The target was bacterial thioredoxin: MATINLDDRGVIVTCAACGQQNRLSYERLGDTVRCGQCKAPLAAPASPIEIGSAADFDRLITRSSLPVVVDYWAPWCGPCRMVAPEIQEVAARQAGRFLVVKVNTDALSDLGQRFGVKSIPTLAVFAGGREIARTAGARPARDIEAFVQSATQPLHR

The starting design was a 67-residue minibinder: MRIVVRDGNAVLIIEVEPSRRDPERLMVEIMTFVNGRLLPGGGSSLDLTREEARRVVREAYEKFLRR

The site on thioredoxin had three parts. One ran through W76, C77, G78 and P79 to M82 and presented a largely nonpolar surface. The others were loops, V117 to P121 and G137 to P140, which offered backbone groups for hydrogen bonding, with D143 in a helix just beyond. All structures and binding effects described here were computed, and none was measured.

In the starting binder, M27, E29 and M31 on strand 3 faced target W76, G78 and P79. The following loop placed L38 against target M82, and P40 against target P140 and D143. Binder G41 and strand 4 residue G43 made backbone hydrogen bonds with target A138, while S45 did so with target I120. Binder R21 formed a salt bridge with target D106. Each design was built on the baseline, the best design up to that point, and compared with it.

The first design combined the loop substitutions R21K, L46A and D47E, and predicted binding stayed about the same. Lysine kept the salt bridge to target D106, alanine still rested against target S119, and the longer acid at position 47 only grazed target K118. The existing contacts survived with little added, and the baseline was retained.

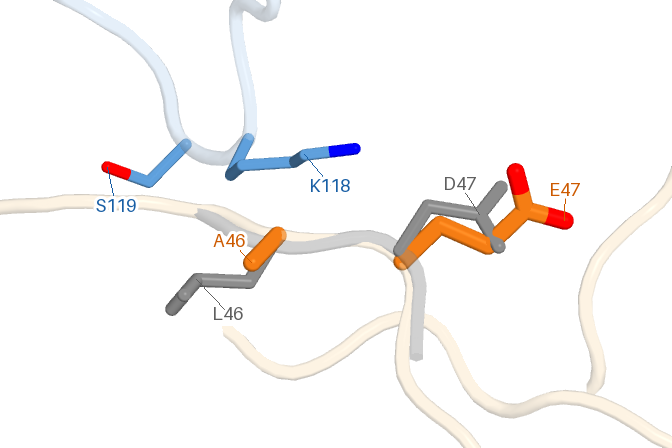
L46A and D47E are shown beside target K118 and S119, with old side chains in gray, new ones in orange and target residues in blue. Each close-up shows one of several predicted models, with close polar atoms joined by dashes; the description keeps to bonds found in a majority of the models.

E29F, S44A and L46N together brought a large predicted loss. Binder E29 had hydrogen-bonded to the backbone of target G78 and lain against P79, S44 had made only light contacts, and L46 had met target S119. The variant could not be placed reliably on the target. Phenylalanine cannot make the glutamate's hydrogen bond, a plausible cause, although the three substitutions were not separated.

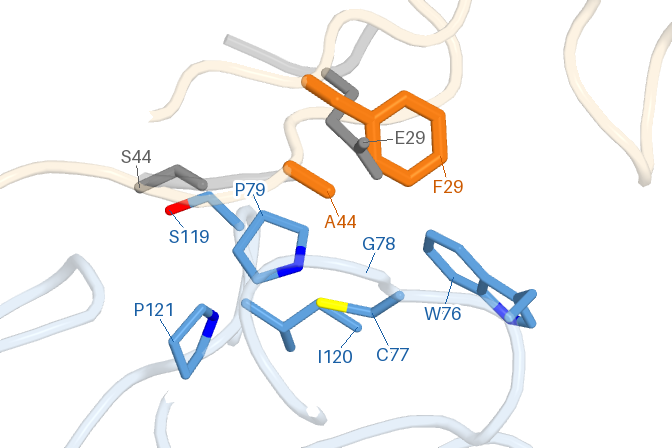
S44A and E29F are shown with target W76 to P79 and S119 to P121.

With G42A, S44V and S45Q, the modelled interface improved. On strand 4, Q45 kept the backbone pairing with target I120 and the contact with C77, while adding a hydrogen bond to the W76 backbone and packing against I120. A42 and V44 touched the target only lightly, as their predecessors had. Binder positions 27 and 45 stopped packing against target W76, and P40 against target D143. Glutamine's reach and valine's preference for strands may both have helped, but neither was tested alone. All three substitutions entered the baseline.

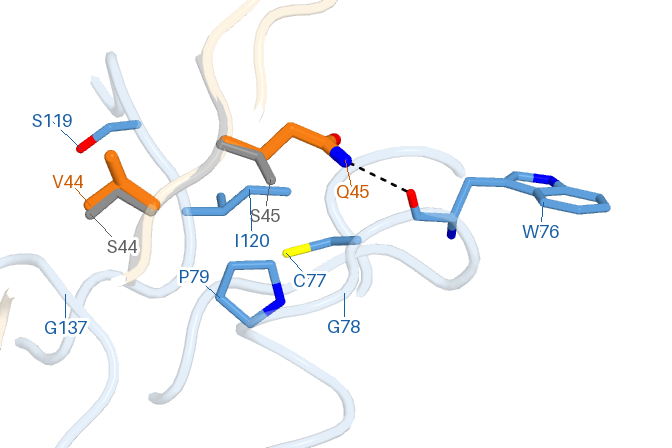
S45Q and S44V are shown with target W76 to P79, S119, I120 and G137.

R2K, on strand 1, made no appreciable difference to the prediction. Neither side chain held a lasting contact with the target, and the positive charge was conserved. The substitution was not carried forward.

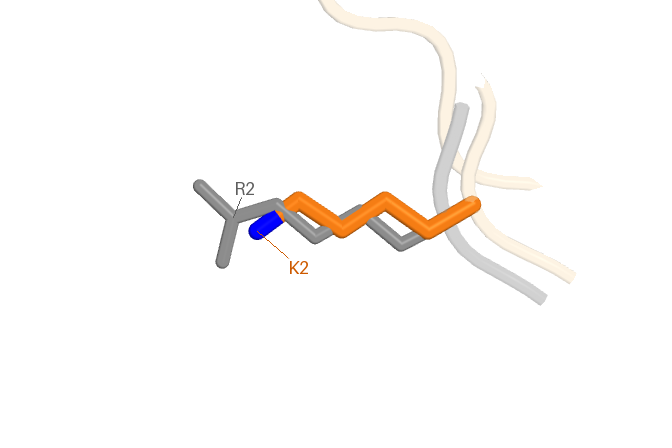
R2K is shown with no target residue near enough to be drawn.

M31E was predicted to diminish binding sharply. The methionine on strand 3 had lain against target P79, and with glutamate there was no dependable bound arrangement. A flexible, nonpolar side chain suits a proline ring, whereas a carboxylate would probably have had to shed water without finding a polar partner.

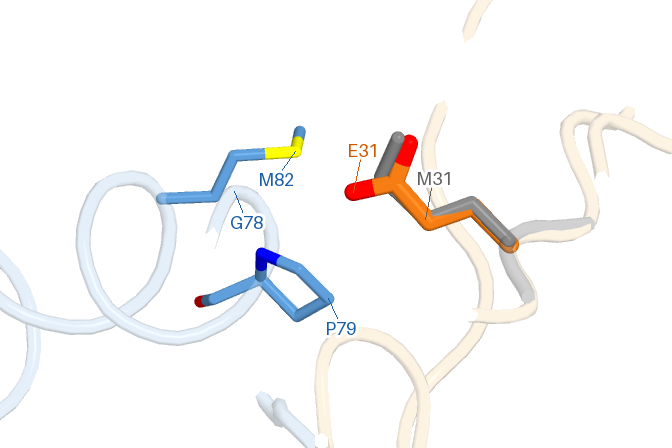
M31E is overlaid on the baseline pose beside target G78, P79 and M82.

The design carrying E29D, G41K and Q45L was expected to be a far weaker binder. The replaced residues had hydrogen-bonded to the target backbone at G78, A138 and W76, respectively, and the variant's position on the target was uncertain. Aspartate shortened the reach at 29, lysine restricted a flexible loop position, and leucine removed a polar amide. Any of these could have contributed.

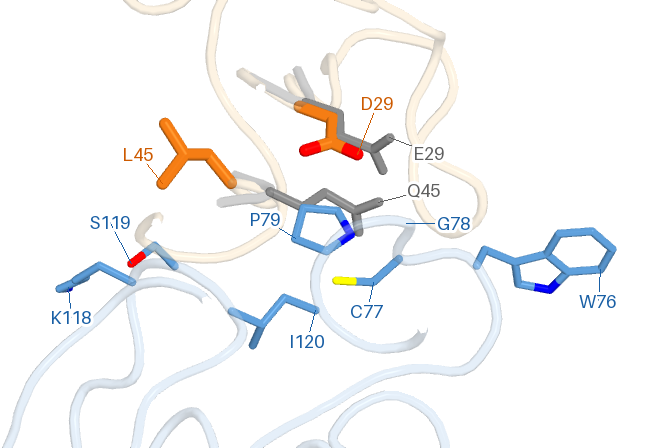
Q45L and E29D are overlaid on the baseline pose with target W76 to P79 and K118 to I120.

E29Y alone caused a large predicted loss. Where glutamate had joined strand 3 to target G78 and P79, tyrosine yielded no trustworthy model of the complex. Its hydroxyl can form hydrogen bonds, but it sits at the end of a bulky, rigid ring that probably could not reproduce glutamate's fit against the target backbone.

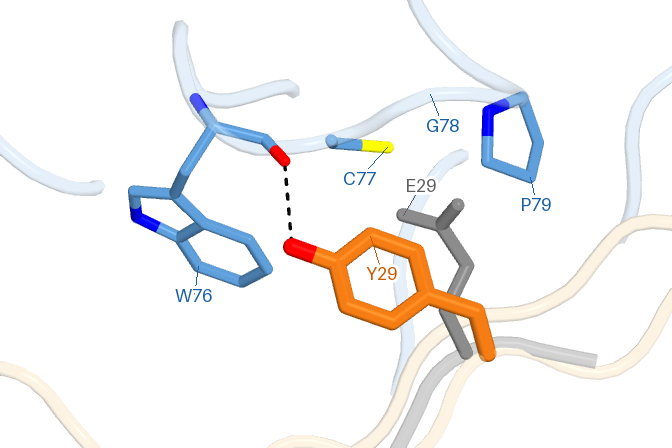
E29Y is shown with target W76, C77, G78 and P79.

With G41H, the modelled interface deteriorated severely. The histidine kept this loop position's backbone hydrogen bond to target A138, and it added both a hydrogen bond and packing with target R139. The contacts therefore did not explain the result. One possibility was that the loop needed a backbone conformation that glycine adopts easily and other residues adopt only with strain.

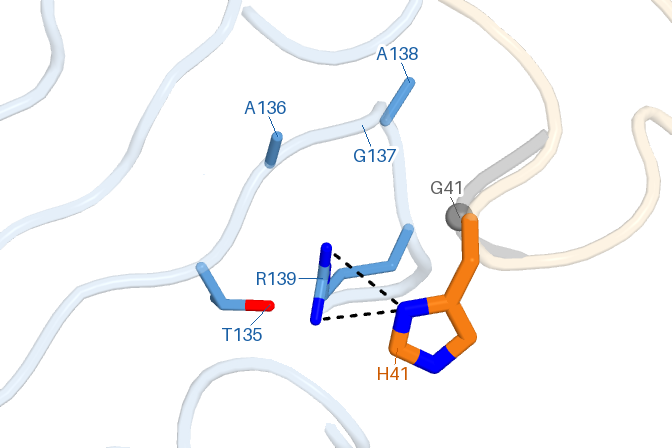
G41H is shown beside target T135 to R139.

R20Y was predicted to diminish binding. In the baseline, this loop arginine lay against target W76, whereas tyrosine made no persistent contact with the target. Arginine's long chain and flat, charged tip suit a tryptophan ring, and the tyrosine apparently could not take up an equivalent position.

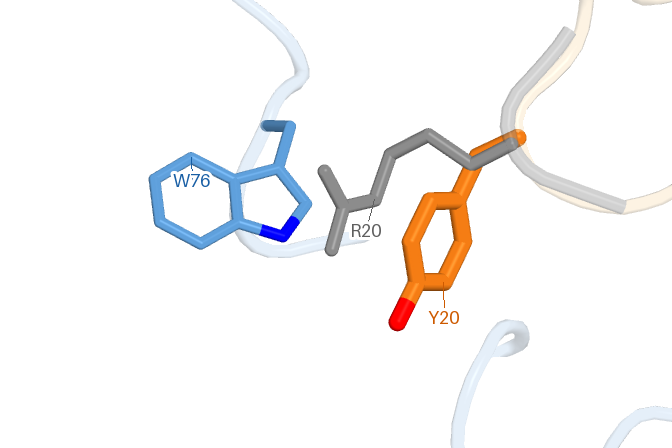
R20Y is shown next to target W76.

P40Y, in the loop leading to strand 4, gave a predicted loss. Proline had rested on target P140, and tyrosine lay against R139 instead. Binder M27 regained target W76, and A42 gained packing with target P79 and a backbone hydrogen bond to A138. However, binder R21 lost its bonds to target T105 and D106, and E29 lost its hydrogen bond to target G78. Such scattered changes suggested that replacing the rigid proline had altered how the whole binder sat.

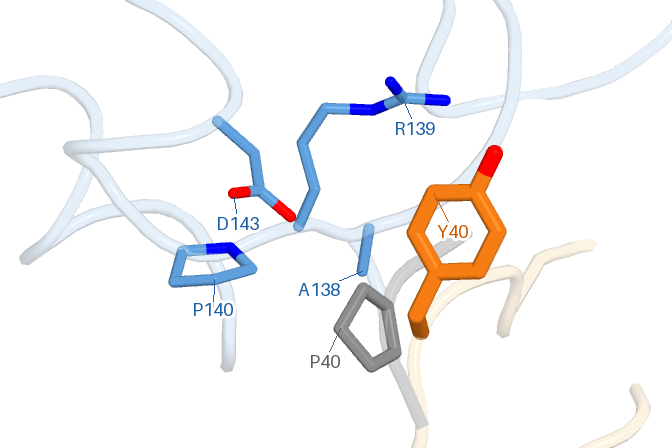
P40Y is shown with target A138, R139, P140 and D143.

Combining R20I, E29D and M31S produced what was expected to be a much weaker binder. The original side chains had engaged target W76, G78 and P79, so all three substitutions fell on the same part of the site, and no reliable binding mode emerged. Each replacement was shorter and may have failed to reach its partner, though their individual shares remained unknown.

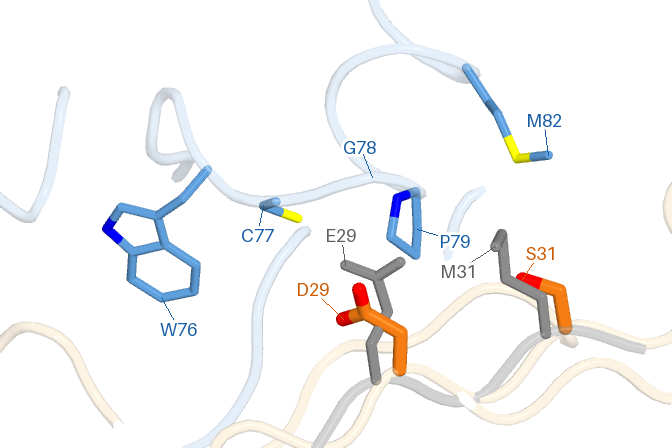
E29D and M31S are shown with target W76 to P79 and M82.

Q45E led to a large predicted loss. Glutamate retained the backbone pairing with target I120 and the contact with C77, but gave up the hydrogen bond to the W76 backbone and the packing against I120. Hydrogen bonds from binder R21 to target T105 and from E29 to target G78 also disappeared. Glutamine can donate a hydrogen bond to a backbone carbonyl and the similarly shaped glutamate cannot, which, together with the new charge, probably accounted for the difference.

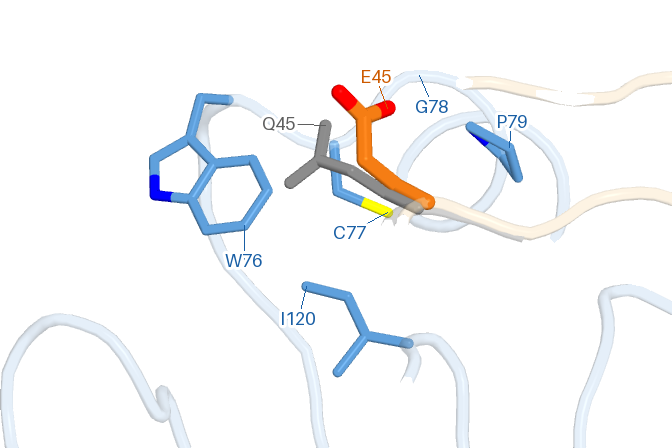
Q45E is shown with target W76 to P79 and I120.

The modelled interface deteriorated with V16I, G43S and Q45S. Position 16, on strand 2, had no stable target contact in either form. S43 kept the backbone bond to target A138 and met P79, while S45 packed against target W76 but lacked glutamine's hydrogen bond to it and its packing with I120. Binder M27, M31 and V44 gained contacts with target W76, M82 and S119, respectively, and R21 lost its bond to target T105. The added packing did not compensate, although the loss could not be assigned to one substitution.

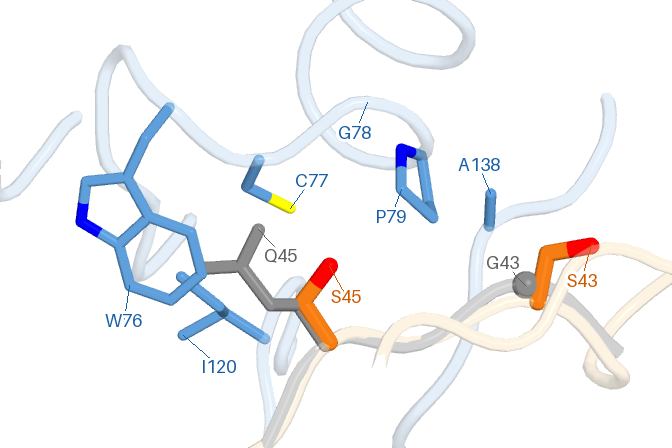
Q45S and G43S are shown with target W76 to P79, I120 and A138.

M27D, on strand 3, was predicted to boost binding. The methionine had no lasting target contact in the baseline, and aspartate merely brushed target W76, so direct contact explained little. Elsewhere, binder A42 gained packing with target P79 and took over the backbone bond to A138 from G43, V44 settled against target W76, and R21 lost its bonds to target T105 and D106. Binder V44 also now paired with the backbone of target I120, as Q45 had before, and L46 paired with target K118. The benefit may thus have come from strand 4 slipping by one residue along the target. M27D joined the baseline.

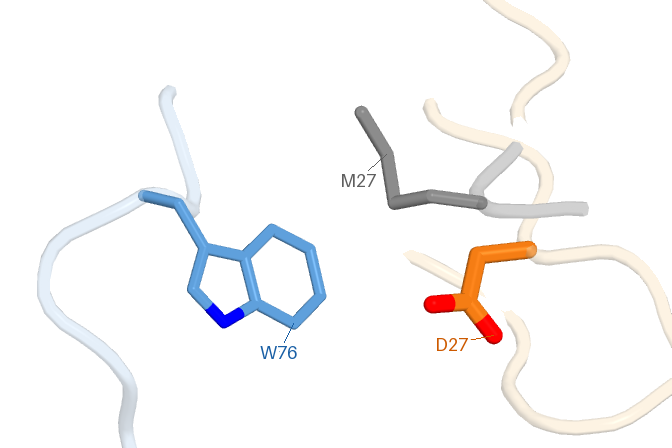
M27D is shown next to target W76.

R20H left predicted binding essentially unchanged, and arginine was retained. Histidine lay against target W76 just as arginine had. Set beside the tyrosine variant, which lost that contact, this suggested that reaching the tryptophan mattered more than having arginine in particular.

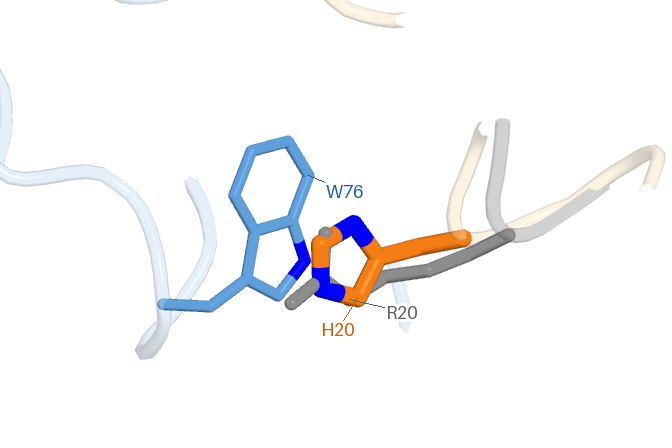
R20H is shown beside target W76.

The P40L design was expected to be a weaker binder. Proline by then only skimmed target A138, R139, P140 and D143, while leucine packed against R139 and P140, so the contacts alone did not account for the loss. As with tyrosine at this position, proline's constraint on the loop seemed to be worth more than the contacts of a larger side chain.

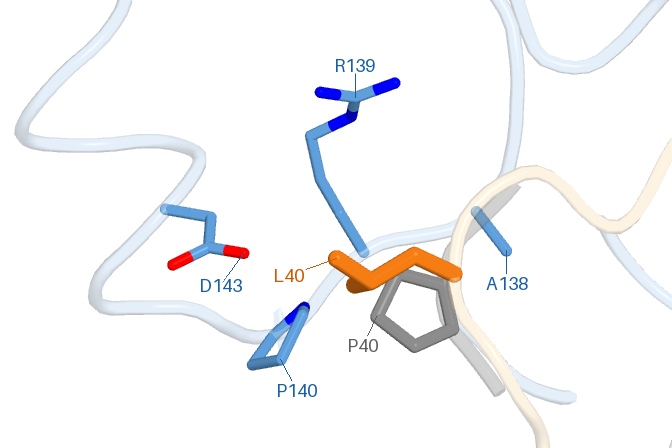
P40L is shown with target A138, R139, P140 and D143.

E29K, F33Y and Q45E together were predicted to diminish binding greatly. In the baseline, E29 engaged target G78 and P79, F33 on strand 3 rested against target M82, and Q45 only grazed target K118 and S119. No convincing complex was obtained for the variant. Charge reversal at 29 was a likely contributor, given the other designs altered there, but a new hydroxyl near the methionine or the acid at 45 could also have mattered.

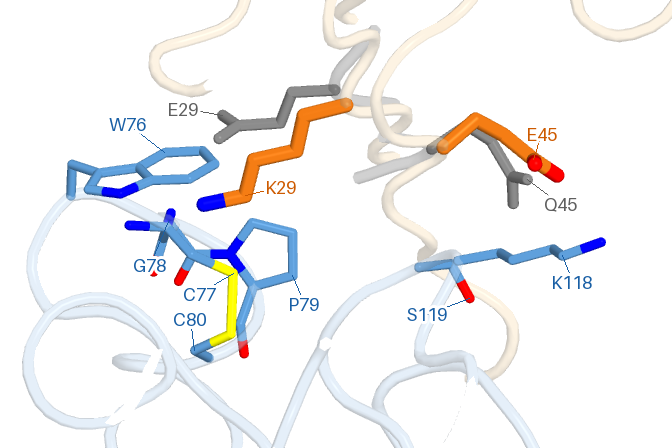
E29K and Q45E are overlaid on the baseline pose with target W76 to C80, K118 and S119.

The best design overall carried M27D, G42A, S44V and S45Q, and showed a large predicted gain over the start, with a confidently modelled interface. Its sequence was: MRIVVRDGNAVLIIEVEPSRRDPERLDVEIMTFVNGRLLPGAGVQLDLTREEARRVVREAYEKFLRR

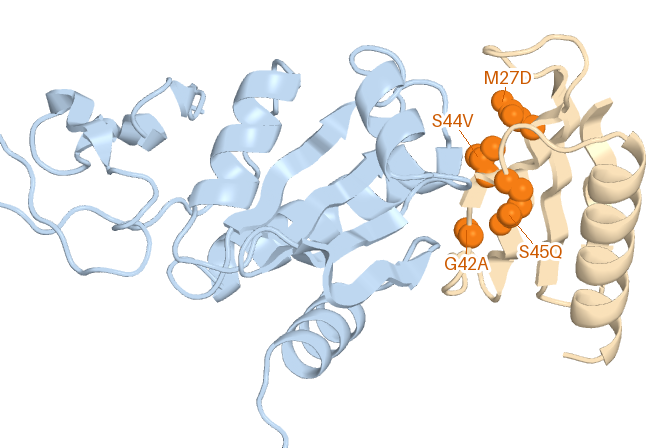
The final complex is shown with the target in pale blue, the binder in pale orange and the side chains of M27D, G42A, S44V and S45Q as orange spheres.

The predictions favored a binder that paired its backbone with the target's two loops and covered the surface from W76 to M82 with side chains. Binder G41 and A42 bonded to target A138, V44 to target I120 and L46 to target K118, with the nonpolar valine and leucine also lying against target W76. On strand 3, the preferred residues were glutamate at 29 for the target G78 backbone and a nonpolar methionine at 31 for target P79. Hydrophobic F33 and L38 covered target M82, though neither was varied alone. Position 20 was served by arginine or histidine, both of which reached target W76. Aspartate outperformed methionine at 27, apparently indirectly, and the salt bridge from binder R21 was absent from the best design.

The predictions argued against replacing binder E29, since every design that did so lost a reliable bound arrangement, although only tyrosine was tested alone. They also disfavored glutamate at 31, glutamate in place of the neutral glutamine at 45, and tyrosine at 20. In the loop before strand 4, they favored keeping proline at 40 and glycine at 41, where larger side chains made new contacts yet lowered predicted binding.